Designing a nanobody against a PqqD family protein

Target, a PqqD family protein from Archangiaceae: MSFRAESIPRRREGSDGQRFGADFVVMEPEGRMLRGLNDTAARIWELSDGKRTARDIAGVVALEYGVDVERVLGDSLRLLEQLAGHGLLDAVEVLR

Starting binder, a 122-residue nanobody: QVQLVETGGGLVQAGGSLRLSCAASGNISRFILMGWYRQAPGKQRELVAAILRRGSAIYADSVQGRFTISRDNAKNAVYLQMNSLTPEDTAVYFCNALEEYEEFPYEDPDYWGQGTQVTVSS

At the starting site, the binder's CDR1, CDR2 and framework meet target strands carrying hydrophobic F20, V25, M33 and L34 and charged D23 and R35. CDR3 reaches the target's loop residue N38 and the helix around L79.

All structures and outcomes here are model predictions, and none comes from an experiment. Numbering is sequential along each chain, not by an antibody scheme. Every replacement is in the binder, and each round is made from, and compared with, the best design so far.

Round 1. Problem: What does S56P in CDR2 do? Solution: Expected binding is about the same, and serine stays. Binder S56 rests against target F20, whereas proline only grazes it, which suggests that this contact contributes little.

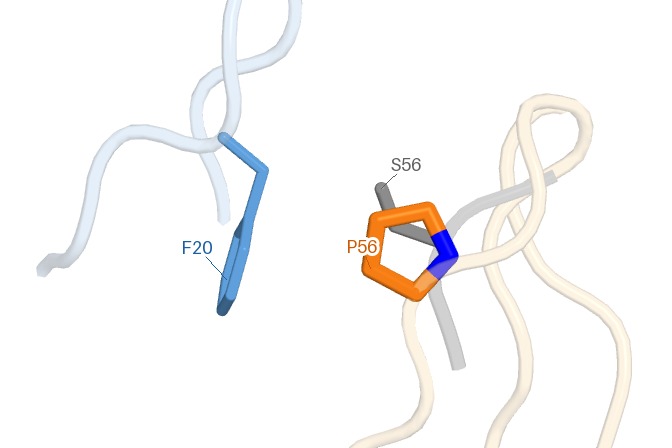
S56P beside target F20, with the old side chain gray, the new one orange and target residues blue. In every panel, a dashed line is a polar contact in that particular model; only those that persist from model to model count as bonds in the text.

Round 2. Problem: How does L33F/E102M/Y106K, spanning CDR1 and CDR3, fare? Solution: The variant is expected to be a weaker binder and is dropped. Beforehand, binder L33 sits against target V25, L34 and R35, binder E102 meets target N38, and binder Y106 brushes target Q82. Phenylalanine may crowd the strands, but the variant cannot be placed reliably, so the cause is unresolved.

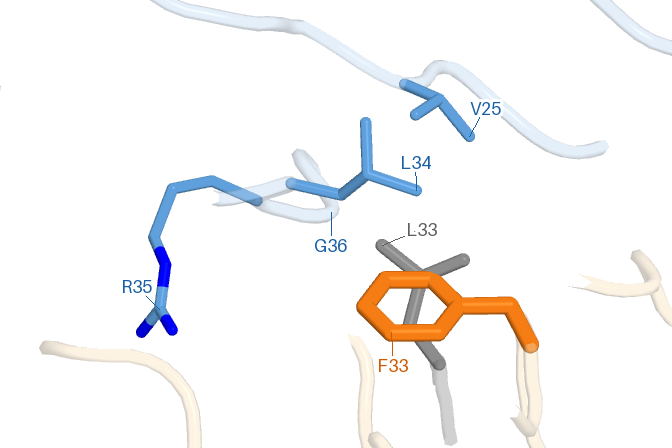
L33F with target V25, L34, R35 and G36.

Round 3. Problem: What follows from N96Y at the base of CDR3? Solution: By the model, binding is far less likely, so asparagine stays. Binder N96 lies at the edge of target M33. A large ring may not fit there, though no dependable complex is available to show it.

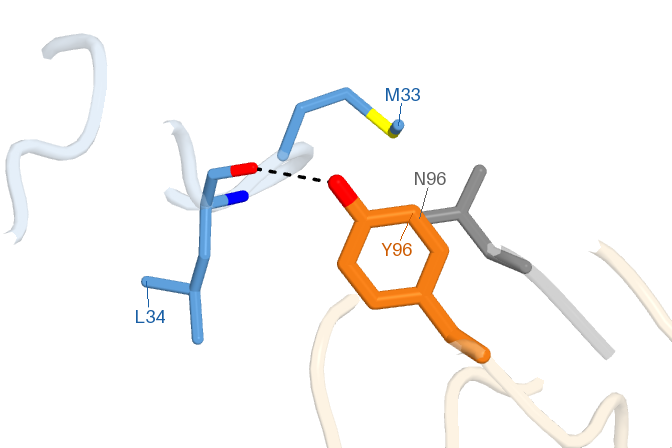
N96Y near target M33 and L34.

Round 4. Problem: How does N96F/Y101Q/E102S in CDR3 compare? Solution: It is expected to bind more weakly and is set aside. Binder Y101 had lain against target R35, L37, L79, Q82, L83 and H86, hydrogen-bonding to the last. Losing that ring could hurt, as could another aromatic at binder position 96, but the new arrangement is too uncertain to tell.

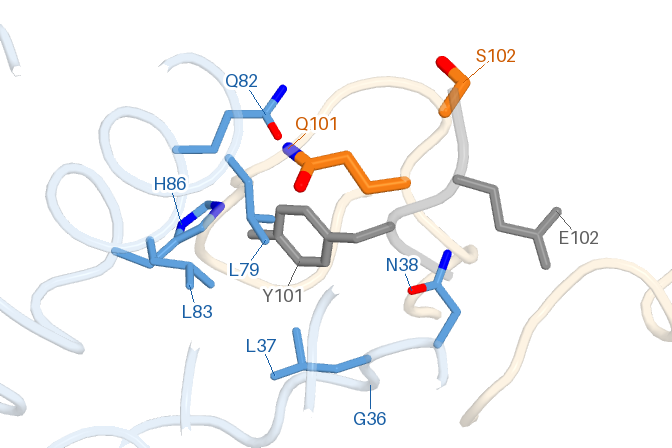
Y101Q/E102S laid onto the earlier pose, with target residues including L37, N38, L79 and H86.

Round 5. Problem: What happens with R54G/P105A/E107I in CDR2 and CDR3? Solution: A stronger binder is expected, and all three replacements carry forward. Glycine gives up binder R54's salt bridge to target D23, and the pose shifts. Binder P105 and E107 had only skimmed target Q82. Now binder A105 meets target L79 and makes backbone hydrogen bonds to T40 and R78, while binder I107 nestles against target L37, L79, Q82 and L83. This leucine-rich patch plausibly suits isoleucine better than glutamate, although no replacement is tested alone.

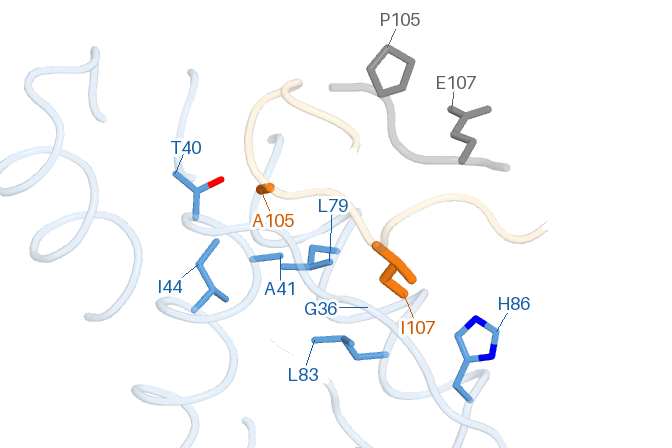
P105A/E107I, with the old binder laid onto the new pose, near target residues including T40, L79 and L83.

Round 6. Problem: What is the effect of I32F in CDR1? Solution: The model makes this design more likely to bind, and it is kept. Isoleucine touches target D23, while phenylalanine also reaches target V25, so the ring probably covers more hydrophobic surface. The gain comes even though binder R53 loses a salt bridge to target D23 and binder E100 brings a like charge near that aspartate.

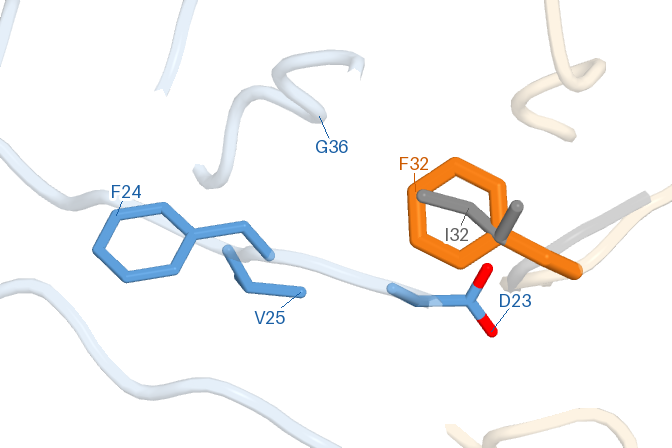
I32F with target D23, F24, V25 and G36.

Round 7. Problem: What does D108T in CDR3 bring? Solution: The result is an expected weaker binder, which is not kept. Both residues pair backbone to backbone with target G36, and threonine adds another hydrogen bond to it. Binder E46 leaves target R32, while binder R53 regains its bridge to target D23. These contacts do not clearly explain the decline.

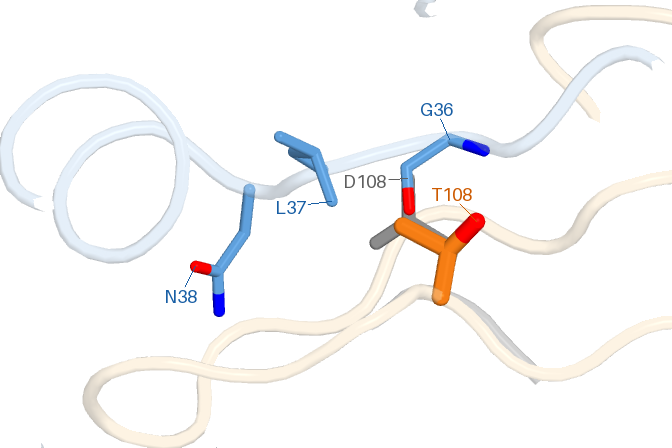
D108T beside target G36, L37 and N38.

Round 8. Problem: How does Y106S/D108T/P109E/D110E in CDR3 fare? Solution: It is expected to be a stronger binder and becomes the best design so far. Binder S106 trades tyrosine's contact with target R78 for a side-chain hydrogen bond to target N38. Binder E110, longer than aspartate, forms a salt bridge with target R35 and leans on M33. Binder T108 again bonds to target G36, and position 109 stays without a lasting contact. Since D108T alone does harm, the benefit presumably comes from its companions or the combination.

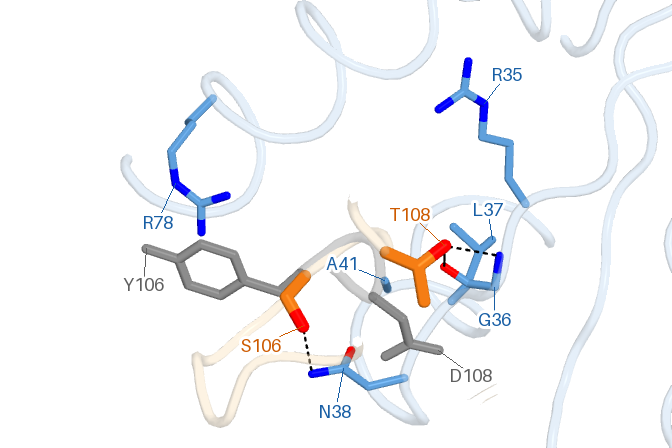
Y106S/D108T with target residues including R35, G36, N38 and R78.

Round 9. Problem: What comes of L52R/R53Q/E100P in CDR2 and CDR3? Solution: The variant is far less likely to bind, by the model, and is discarded. Binder R52 takes over the salt bridge to target D23 that glutamine cannot make at 53, but loses leucine's contact with target V25. Binder P100 loses a faint contact with target N38. Moving the charge next door apparently cannot offset the combined changes.

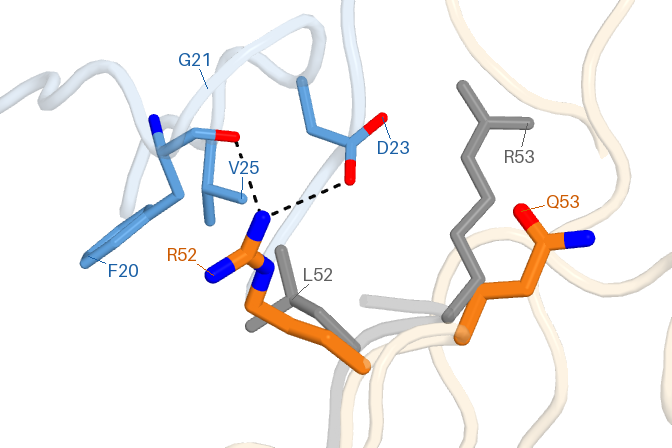
L52R/R53Q near target F20, G21, D23 and V25.

Round 10. Problem: What does S106G in CDR3 change? Solution: Binding is about as likely as before, by the model, and serine remains. Glycine loses the side-chain hydrogen bond to target N38 but keeps the backbone ones, while binder E103 gains a salt bridge to target R78. The hydroxyl therefore seems dispensable.

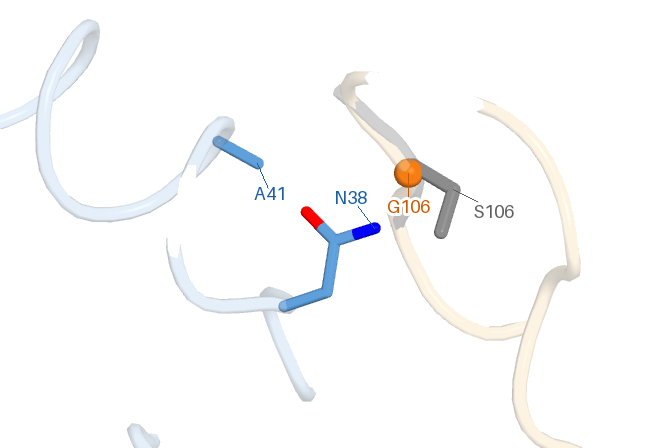
S106G beside target N38 and A41.

Round 11. Problem: How does R53N/S56A/E103T/E110D, across CDR2 and CDR3, compare? Solution: A far weaker binder is expected, and nothing carries forward. Neutral N53 in the binder loses the bridge to target D23, and binder D110 keeps target R35 but no longer reaches M33. Binder A56 and T103 preserve their contacts with target F20 and N38. Positions 53 and 110 are thus the likelier causes.

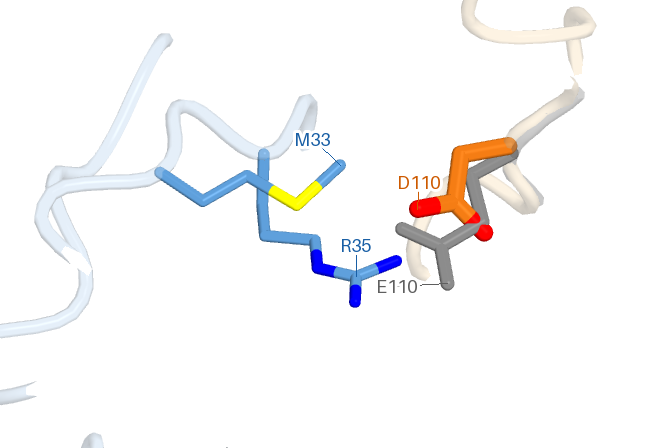
E110D with target M33 and R35.

Round 12. Problem: What happens with F32V in CDR1? Solution: Expected binding is essentially unchanged, so phenylalanine stays. The smaller valine keeps target D23 but loses V25 and G36. Binder Y101 now contacts target D23 and G36, which may compensate for the missing ring.

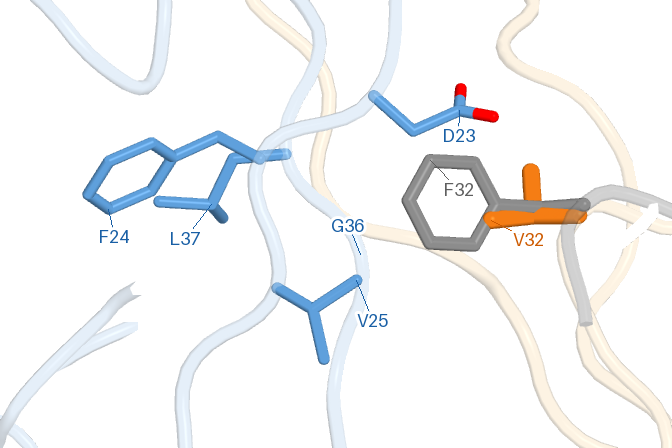
F32V with target D23, F24, V25, G36 and L37.

Round 13. Problem: What follows from I58P/L98I/T108V in CDR2 and CDR3? Solution: The model rates binding far less likely, and the set is dropped. Binder I58, L98 and T108 had contacted target F20, R35 and G36, respectively. Proline could distort the binder's strand, and valine lacks threonine's hydroxyl, but without a trustworthy structure these remain guesses.

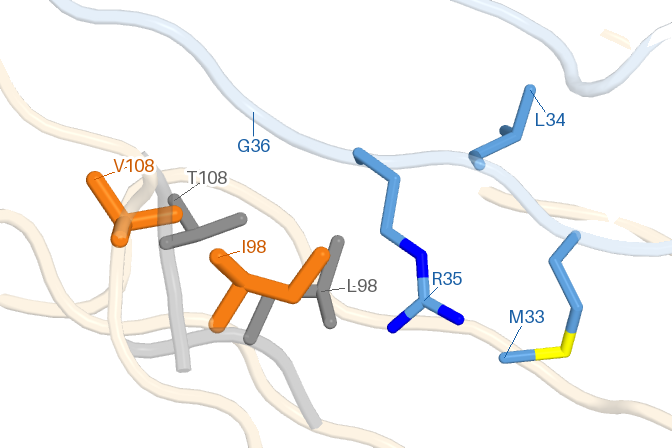
L98I/T108V near target M33, L34, R35 and G36.

Round 14. Problem: How does F32Y/R53K/G54S/L98P, involving all three CDRs, fare? Solution: It is expected to be a far weaker binder and is not kept. Binder Y32 loses its hold on target D23, V25 and G36, and binder P98 loses target R35. Binder K53, though still positive, only grazes target D23, as does binder S54. Any of the lost contacts could contribute.

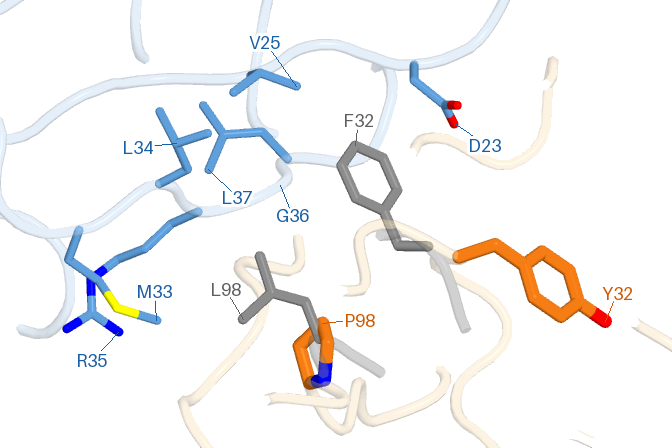
F32Y/L98P with target residues including D23, V25, R35 and G36.

Round 15. Problem: What is the effect of R53P in CDR2? Solution: Binding becomes far less likely, by the model, and arginine stays. The salt bridge to target D23 disappears, and neighbouring binder residues L52 and S56 lose contacts with target D23 and F20, respectively. Proline may bend the loop as well as remove the charge, but rounds 9, 11 and 14 also fit a role for the arginine.

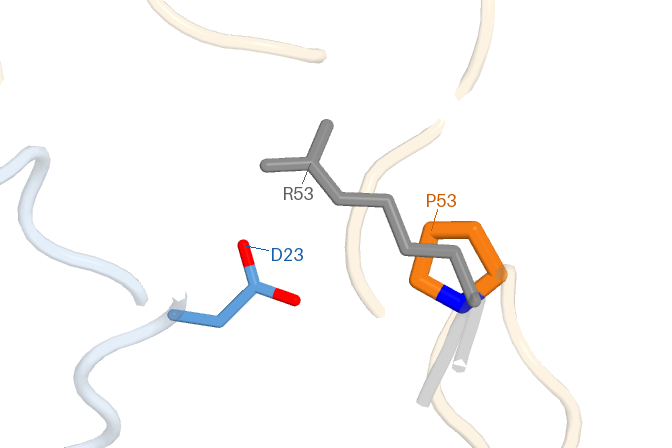
R53P beside target D23.

Round 16. Problem: What does Y101Q in CDR3 do? Solution: This design is expected to be a stronger binder and is carried forward. Unlike in round 4, binder Y101 now only brushes target N38, and glutamine makes no lasting contact. Nearby, binder F104 gains backbone hydrogen bonds to target N38 and T40, and binder A105 meets target A41, though binder I107 leaves target L79. The benefit may be indirect, through how the loop settles.

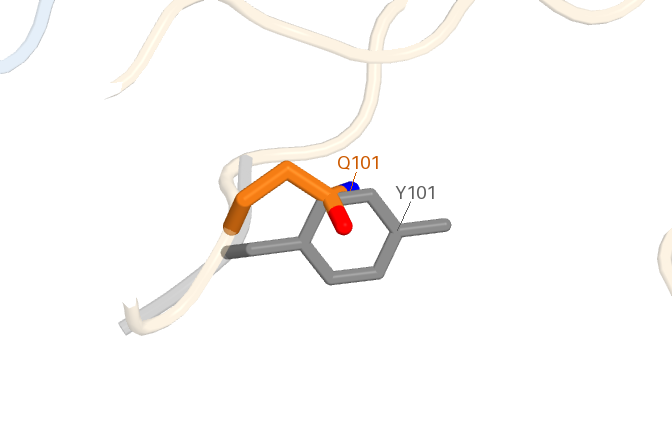
Y101Q, with no target residue close enough to be drawn.

Round 17. Problem: What comes of L52Y in CDR2? Solution: A far weaker binder is expected, so leucine is retained. Tyrosine still touches target F20 and adds a hydrogen bond to its backbone, but loses target V25, while binder R53 loses its bridge to target D23. Arginine at 52 also gives up V25, suggesting that leucine fits this hydrophobic spot better than longer, more polar side chains.

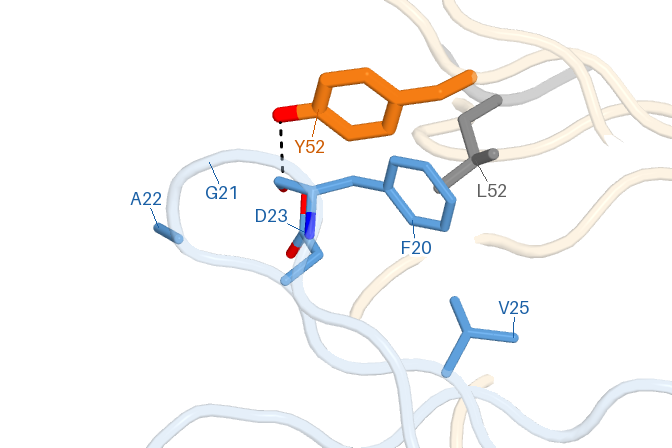
L52Y near target F20, G21, A22, D23 and V25.

The best design overall comes from round 16 and is expected to be a far stronger binder than the start, with a confidently predicted interface. It carries I32F/R54G/Y101Q/P105A/Y106S/E107I/D108T/P109E/D110E.

Final sequence: QVQLVETGGGLVQAGGSLRLSCAASGNISRFFLMGWYRQAPGKQRELVAAILRGGSAIYADSVQGRFTISRDNAKNAVYLQMNSLTPEDTAVYFCNALEEQEEFASITEEYWGQGTQVTVSS

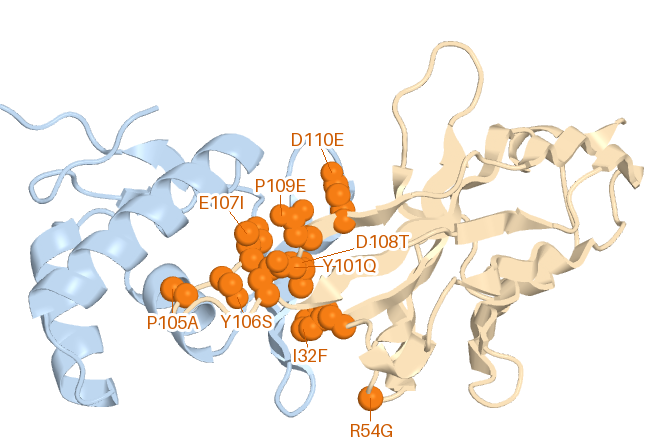
The whole final complex, with the target pale blue, the binder pale orange and side chains that differ from the start as orange spheres.

What does this target want from a binder? On its strands, the predictions favor hydrophobic cover flanked by complementary charges. That means leucine at binder position 52 against target F20 and V25, arginine at 53 facing target D23, and phenylalanine at 32, although valine does about as well while binder Y101 is present. Binder Y37, L47 and W112 cover target M33 and L34, and binder L98 and E110 meet target R35, though none of these is tested singly.

In CDR3, the predictions favor a backbone that hydrogen-bonds along target G36, N38 and T40, with small residues at binder positions 105 and 106. Hydrophobic side chains flank them: binder F104 lies against target V61, Y65, V67 and V72, and binder I107 against target L37. In this pose, glutamine is preferred to tyrosine at binder position 101.

The predictions argue against replacing binder R53, enlarging L52 or putting an aromatic ring at 96. Prolines at 58, 98 and 100 are also suspect, though each appears only alongside other replacements. An added hydrogen bond does not by itself make a stronger predicted binder, so judge each replacement together with what its neighbours gain and lose.